Student: The target is a bacterial virulence factor domain-containing protein, possibly just one domain of it: MATYQILYWGHLPMRVRATDINGQKYAELSPRFMEAMNRASKLHGMDGTVMFRWGPPQEREGTAEEVLAQVIKELDEKFPDEIPLTPPEE

The starting antibody Fv is: VH: QVQLVQSGAEVKKPGASVKLSCKASGYTFKNQVIHWVRQAPGQSLEWLGWIHLKYPWKQYSQKFQDRVTITRDTSARTSYMELSSLRSGDTAVYFCARPRPGGKHFPFAYWGKGTLVTVSS VL: DIQMTQSPDSLAVSLGERATINCKSSQSLYEDWFGKNLLAWYQQKPGQPPKVLIYWASNRASGVPDRFSASGSGTDFTLTISSLQAADVAVYYCHQSGLTEWTFGQGTKVEIK

Predicted structure:
Amino acid sequence: MATYQILYWGHLPMRVRATDINGQKYAELSPRFMEAMNRASKLHGMDGTVMFRWGPPQEREGTAEEVLAQVIKELDEKFPDEIPLTPPEE
Amino acid sequence: QVQLVQSGAEVKKPGASVKLSCKASGYTFKNQVIHWVRQAPGQSLEWLGWIHLKYPWKQYSQKFQDRVTITRDTSARTSYMELSSLRSGDTAVYFCARPRPGGKHFPFAYWGKGTLVTVSS
Amino acid sequence: DIQMTQSPDSLAVSLGERATINCKSSQSLYEDWFGKNLLAWYQQKPGQPPKVLIYWASNRASGVPDRFSASGSGTDFTLTISSLQAADVAVYYCHQSGLTEWTFGQGTKVEIK
């Protein structure tokens, strides 16, 4: 059992952290997410650091490392190869 | 100069709802996140949630998520906070606040004056 | 949810003397993405909203007198007023101002002895 959280910049997942009895580990999303964040910030004139937030903690069976790999894959699959620079409409 | 202008005091009965407003004025579109925070008399501050005034980004406090709804009117540069199923423990001053623009400061640098909500039977 | 506990709950200090307020978090506030402890200190006077004094555990906000200083890392943080003045009578709050649930300490009331 591990607890994980997703670090968002606006609508973009940037990093995942997961914690189990052995400690906390991190994994980053693919570079296309960082590139999208930089383009969105420039295009929209957004203040970069105020858009960062950790999502709510969630629990999942597995080690921290296993949960990181699963969550990173799921998040990556949710986004098209060309990431939208505006959040999806509700 | 950044100002957060909040709606006036409210008196409510238990079980009712209240909807408060917070309008951002001055230069505001570079710093478009509004946080809602409350303070009961003689008590500490409690964070309720935040909303982005332009995009559909928001987060609610886990404690309040079943009773709080935060919305926005982008053209009016206004956030609204609605708290339902009111009880006497919800009597508080409700603030809106936002971080400083320019990015490296996460504390709430700008605060509204607050709106007193009194819940009494 | 991160719990923030301040000590003491109230503090009486003579004018010109040192006031020290402690804050402890239930989890580390260090965010390696930023290389910072995401902890802030606020001053609140009656009938006013809070005013930020310190960000990132130790950085004074603009316009804050240098008699205010702060230190700490991880889970343990300290706010110090080196020479208390009448204008410093207020309630002080620590606040985990980071990227998760935004929680405040219960406050420390500072008074003149």

Tutor: Every structure here, and every gain, loss or neutral effect, is computed rather than measured.

Student: Numbering sequentially along each chain, is the heavy chain (HC) variant W57G expected to keep, gain or lose binding?

Tutor: Likely to lose a great deal. In CDR-H2, Trp57 rests against target Gly10, His11, Met46, Met51 and Pro87. Glycine removes that broad aromatic surface, and no reliable binding arrangement emerges. The starting design remains the reference, our best so far.

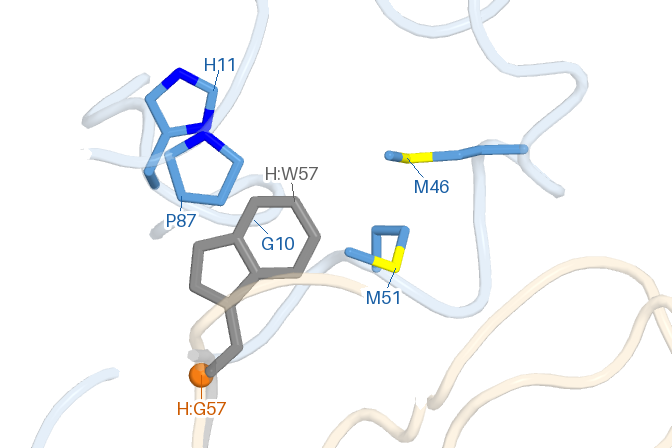
HC W57G overlaid on the reference pose near target His11, Met46, Met51 and Pro87, with the old side chain gray, the new orange and target residues blue. These views use one predicted model apiece and draw its polar contacts as dashes; the discussion ignores those that don't recur across predictions.

Student: Does HC Y55F reduce predicted affinity?

Tutor: No, it raises it. Tyr55 hydrogen-bonds to target His44 and lies against Met46 and Pro87. Phenylalanine trades the bond for packing with His44 and keeps the rest, suggesting that the ring matters more than the hydroxyl. HC Lys30 also gains a backbone hydrogen bond with target Asp47. This becomes the reference.

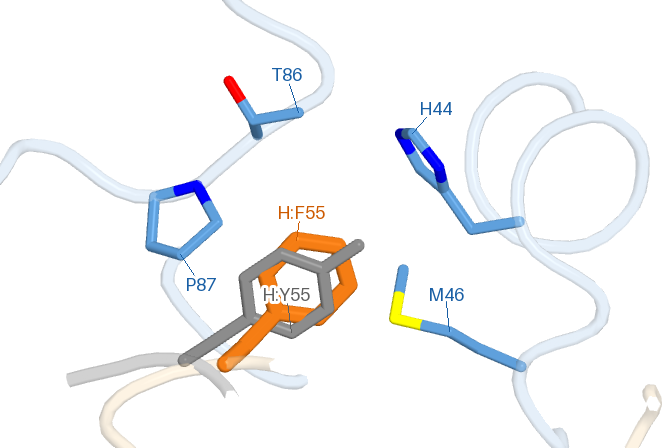
HC Y55F beside target His44, Met46 and Pro87.

Student: Does L99I in the light chain (LC) leave modelled binding intact?

Tutor: No, it impairs it. Leu99 in CDR-L3 fits against target Phe52, Arg53 and Trp54, with a backbone hydrogen bond to Trp54. Isoleucine only grazes Trp54, and the HC Lys30 bond disappears. Branching closer to the backbone may fit this strand poorly. Leucine stays.

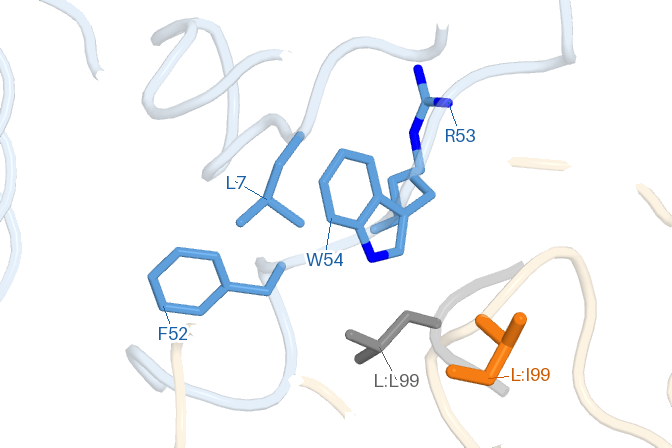
LC L99I with target Phe52, Arg53 and Trp54.

Student: What is expected of HC H52I?

Tutor: Likely weaker binding, so histidine stays. Both side chains contact target Met51, but the surroundings change. HC Val33 gains target Val50, while HC Pro99 loses it, HC Pro56 leaves target Pro87, and the Lys30 bond goes. Histidine may support the neighbouring loops better.

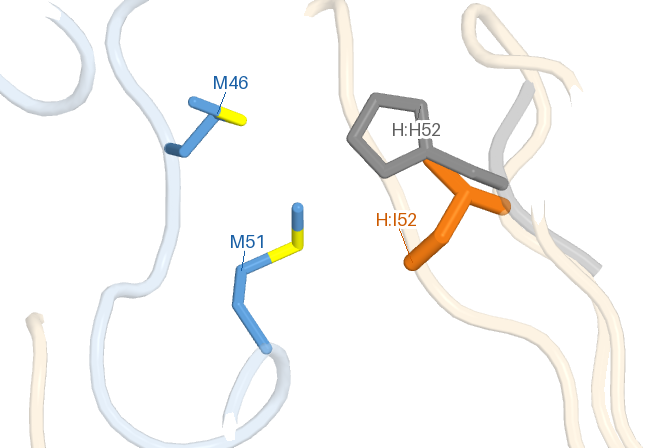
HC H52I near target Met46 and Met51.

Student: Do HC G103K and LC L38M together lower predicted affinity?

Tutor: No, they raise it, and both enter the reference. Gly103 in CDR-H3 makes backbone hydrogen bonds to target Asp47 and Thr49, whereas lysine merely brushes Asp47. Neither residue at LC 38 steadily touches the target.

The binder repositions: HC Trp57 and Gln59 reach target Arg53, and LC Glu31 forms a salt bridge with target Arg15. The Lys30 bond goes, as do the contacts of HC Phe55 with target His44 and HC Pro56 with target Pro87. The new pose may explain the gain, but neither replacement can be credited alone.

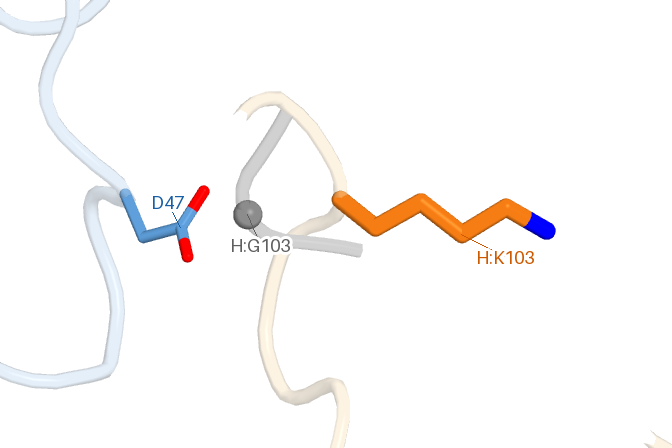
HC G103K near target Asp47, with the old binder overlaid on the new pose.

Student: Does modelled binding hold up with HC H105G?

Tutor: No, it weakens, and the reference stands. His105 only skims target Phe52, while glycine makes a backbone hydrogen bond to Thr49. However, HC Trp50 loses target Met51 and HC Trp57 loses Arg53. A more flexible CDR-H3 may disturb packing worth more than the new bond.

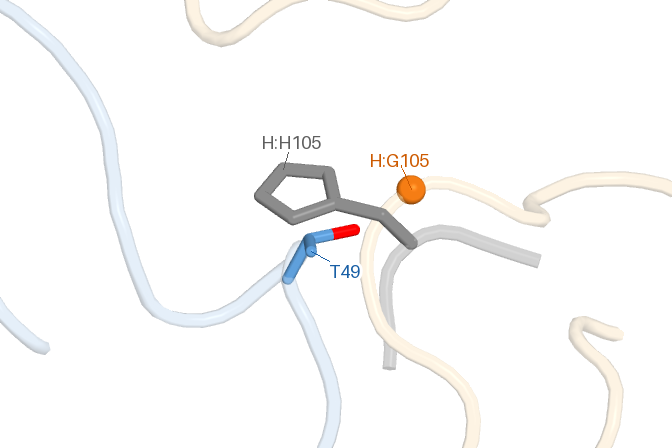
HC H105G beside target Thr49, with the old binder superposed on the new pose.

Student: Should we expect HC W50R to keep, gain or lose binding?

Tutor: Likely to lose it, so tryptophan stays. Trp50 lies against target Met51 and Arg53. Arginine exchanges that packing for a hydrogen bond to the backbone of target Phe52. It lacks the broad ring, and its positive charge may be unwelcome near Arg53.

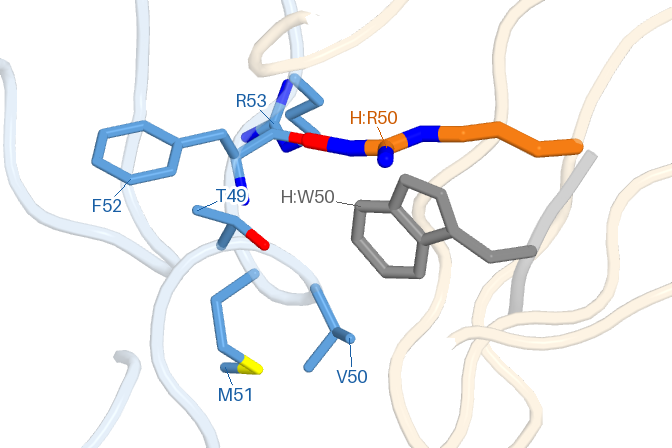
HC W50R with target Met51, Phe52 and Arg53.

Student: Does HC H52V reduce predicted affinity?

Tutor: Yes, sharply. His52 now contacts target Met46, whereas valine contacts Met51 in a shifted pose. HC Trp50 loses Met51, and HC Trp57 and Gln59 lose target Arg53, although LC Leu99 gains Trp54. As with isoleucine, a branched aliphatic side chain seems to unsettle its neighbours. We keep histidine.

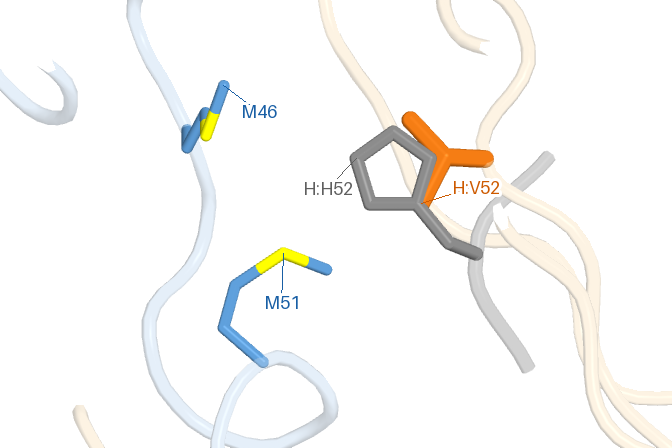
HC H52V near target Met46 and Met51.

Student: Is HC G102V predicted to leave binding intact?

Tutor: No, it impairs it, and glycine stays. Gly102 brushes target Asp47, and valine brushes Thr49. The binder moves, separating HC Trp57 from target Arg53 and breaking a hydrogen bond between LC Trp33 and target Glu28. The loop may need glycine's backbone freedom here.

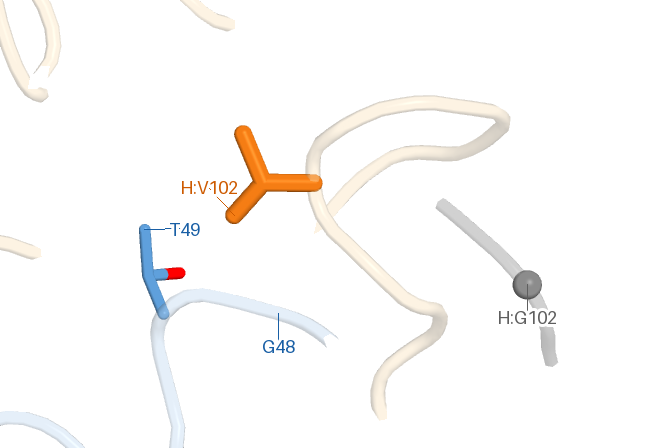
HC G102V near target Gly48 and Thr49, with the old binder overlaid on the new pose.

Student: How is HC H105Y expected to fare?

Tutor: Likely to lose binding, leaving the reference unchanged. Tyrosine settles against target Gly48 and Thr49, more contact than histidine's light touch on Phe52. Yet the pose shifts, and HC Trp50, Trp57 and Gln59 all leave target Arg53. Both shrinking and enlarging residue 105 appear to cost CDR-H2 its fit.

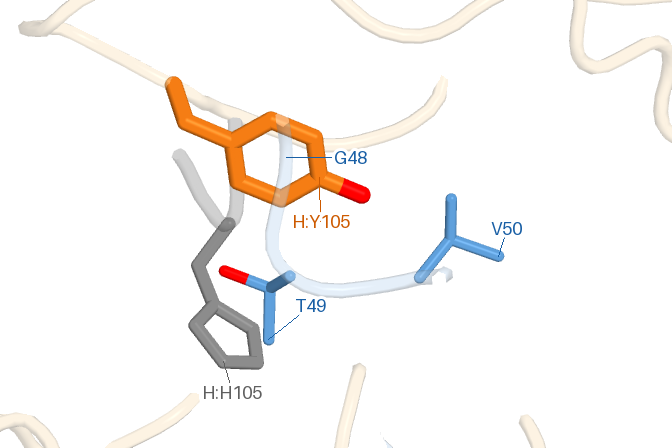
HC H105Y beside target Gly48 and Thr49, with the old binder placed on the new pose.

Student: Does combining HC F55L with LC L99Y lower predicted affinity?

Tutor: Yes, severely, so neither is kept. In the reference, Phe55 meets target Met46 and Pro87, and Leu99 meets target Phe52. The variant has no dependable pose. Losing one ring or crowding in the other could be responsible, but we cannot separate them.

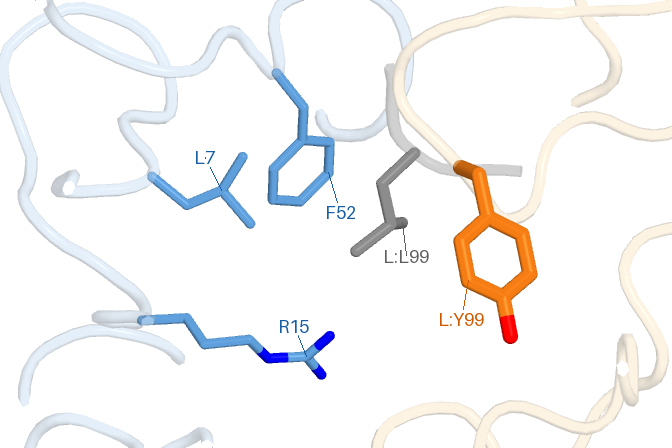
LC L99Y overlaid on the reference pose near target Leu7, Arg15 and Phe52.

Student: Does LC G98L preserve modelled binding?

Tutor: Yes, and it improves it, giving a new reference. Neither glycine nor leucine at this CDR-L3 position steadily contacts the target. In CDR-L1, however, Trp33 gains target Met37, and Phe34 gains target Trp9 and Met37. LC Glu31 loses its salt bridge to target Arg15, and Trp33 its bond to Glu28. Leucine may act indirectly, seating the aromatic rings against hydrophobic surface.

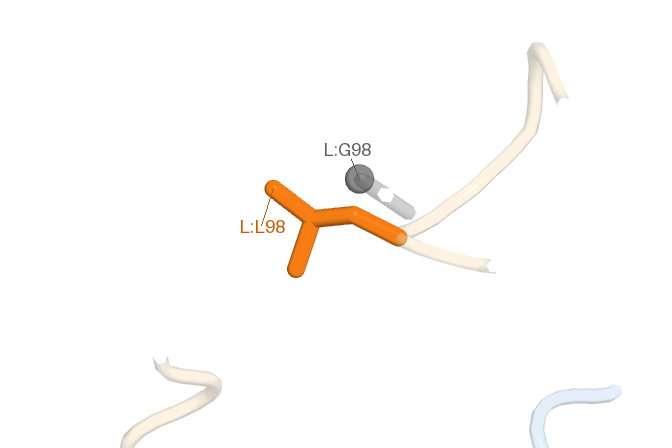
LC G98L, with no target residue close enough to draw.

Student: Is LC T100L expected to keep, gain or lose binding?

Tutor: Likely to lose heavily, so threonine stays. Thr100 nestles against target Phe52, Arg53 and Trp54 and hydrogen-bonds to Trp54. Leucine retains only the Trp54 packing. The pose shifts, LC Trp33 loses target Met37, and LC Phe34 loses Trp9. A compact polar residue seems to suit this spot.

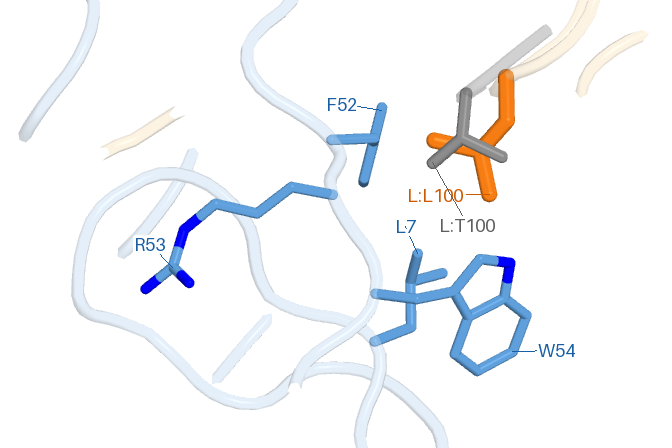
LC T100L with target Phe52, Arg53 and Trp54.

Student: Do HC F55G and LC W33Y together reduce predicted affinity?

Tutor: Yes, greatly, and neither carries forward. Glycine gives up Phe55's contact with target Pro87. Trp33 spans target Leu7, Met14, Arg15, Met34, Met37 and Phe52, while tyrosine reaches only Met34, Met37 and Phe52. In the altered pose, HC Trp57 swaps target His11 and Arg53 for His44 and Met46. Either reduction in aromatic surface could contribute.

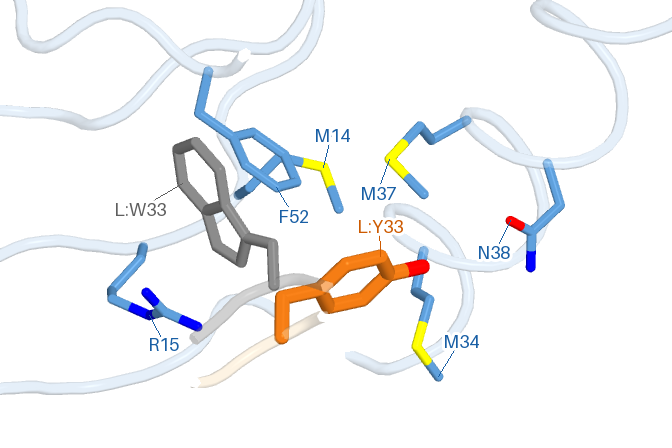
LC W33Y near target Met34, Met37 and Phe52, with the old binder overlaid on the new pose.

Student: Does modelled binding survive LC W33V with LC T100P?

Tutor: It suffers badly, so the reference stands. Valine keeps only target Met34 from tryptophan's patch. Proline contacts target Leu7, Phe52 and Trp54, with a backbone hydrogen bond to Trp54, but loses Arg53. The binder shifts, and LC Phe34 leaves target Trp9 and Met37. The uncovered patch is a plausible cause, though proline may share the blame.

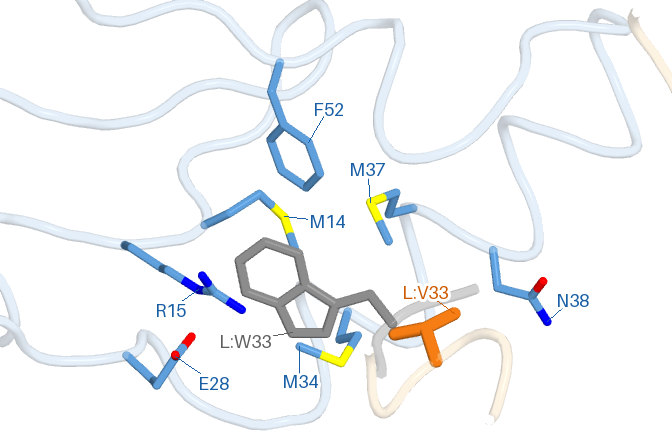
LC W33V near target Met14, Arg15, Met34, Met37 and Phe52.

Student: What is the expectation for LC W33I with LC W56L?

Tutor: Likely a loss of binding, and neither is retained. Isoleucine holds target Met37 and Phe52 but misses the rest of Trp33's patch, and LC Phe34 loses target Trp9. Position 56 in CDR-L2 has no steady target contact either way. Reduced coverage again fits the result, although an indirect effect of W56L remains possible.

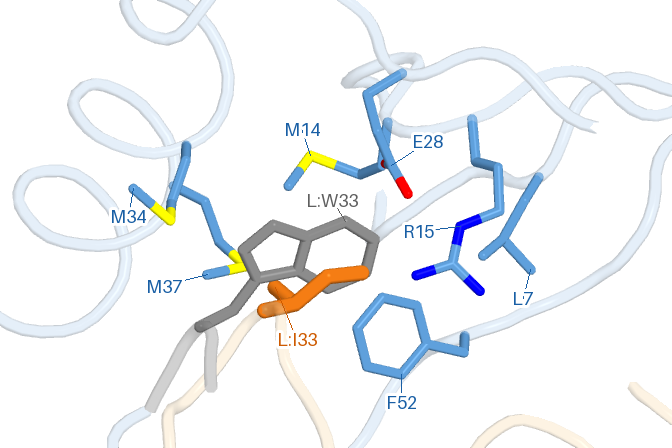
LC W33I near target Leu7, Met14, Met37 and Phe52.

Student: Does HC V33L reduce predicted affinity?

Tutor: No, it leaves it about the same. Valine in CDR-H1 just reaches target Met51, and the longer leucine sits against it, but LC Phe34 loses target Trp9. Those changes may cancel. The reference keeps valine.

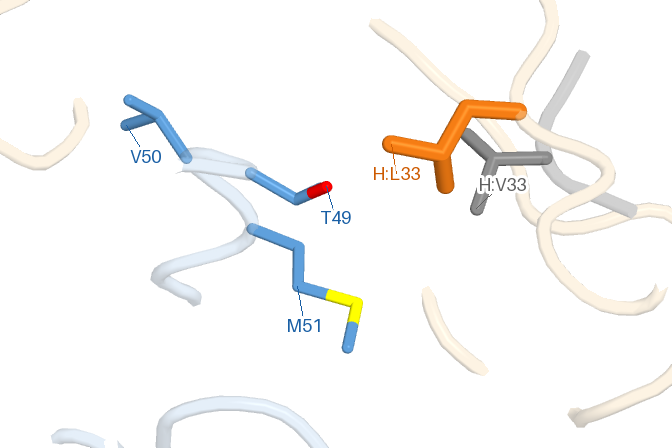
HC V33L beside target Val50 and Met51.

Student: Do HC H52R and LC T100V leave modelled binding intact?

Tutor: No, they greatly impair it, and neither is kept. His52 now only grazes target Met51, whereas arginine hydrogen-bonds to target His44 and the backbones of Leu43 and His44. Valine loses threonine's bond to target Trp54, instead bonding backbone to backbone with Phe52. As the pose moves, HC Trp50 loses target Arg53, Phe55 loses Pro87 and Trp57 loses His11. The new bonds apparently cannot repay those losses, whichever replacement causes them.

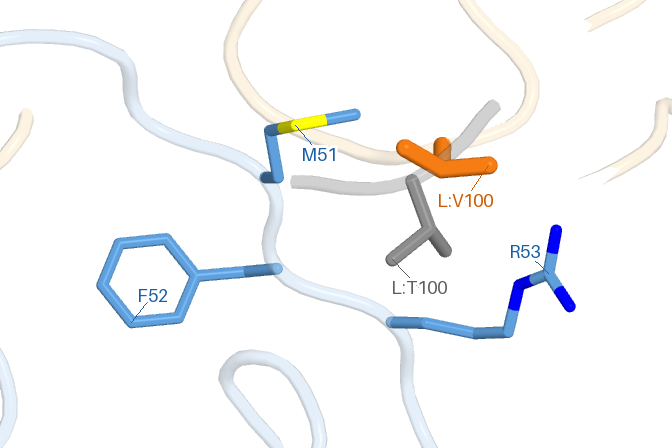
LC T100V near target Met51, Phe52 and Arg53, with the old binder superposed on the new pose.

Student: Which design comes out best overall?

Tutor: The one carrying HC Y55F and G103K with LC L38M and G98L. It is predicted to bind far better than the start, with a confidently modelled interface: VH: QVQLVQSGAEVKKPGASVKLSCKASGYTFKNQVIHWVRQAPGQSLEWLGWIHLKFPWKQYSQKFQDRVTITRDTSARTSYMELSSLRSGDTAVYFCARPRPGKKHFPFAYWGKGTLVTVSS VL: DIQMTQSPDSLAVSLGERATINCKSSQSLYEDWFGKNMLAWYQQKPGQPPKVLIYWASNRASGVPDRFSASGSGTDFTLTISSLQAADVAVYYCHQSLLTEWTFGQGTKVEIK

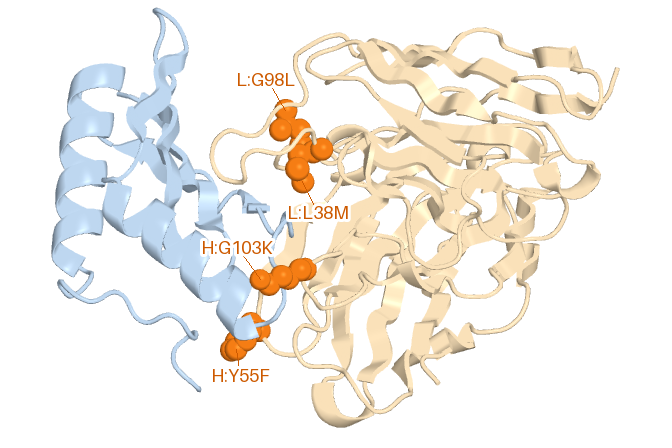
The final complex, with the target pale blue, the binder pale orange and side chains that differ from the start as orange spheres.

Student: What does this target want from a binder?

Tutor: The predictions favor aromatic coverage on both chains. HC Trp50 meets target Met51 and Arg53, Phe55 meets Pro87, and Trp57 spans Gly10, His11, Arg53 and Pro87. LC Trp33 and Phe34 cover the largely hydrophobic patch around target Met37 and Phe52, although Trp33 is replaced only in paired variants and Phe34 never.

Along the target strand from Phe52 to Trp54, they favor leucine at LC 99 and a small, polar threonine at LC 100, with HC Gln59 hydrogen-bonding to the Trp54 backbone. Residues with little direct contact seem to matter too: leucine is preferred at LC 98, histidine at HC 52 and 105, and glycine at HC 102.

They argue against stripping away the large rings, putting positive charge at HC 50, or adding a local contact at the expense of the packing around target Arg53.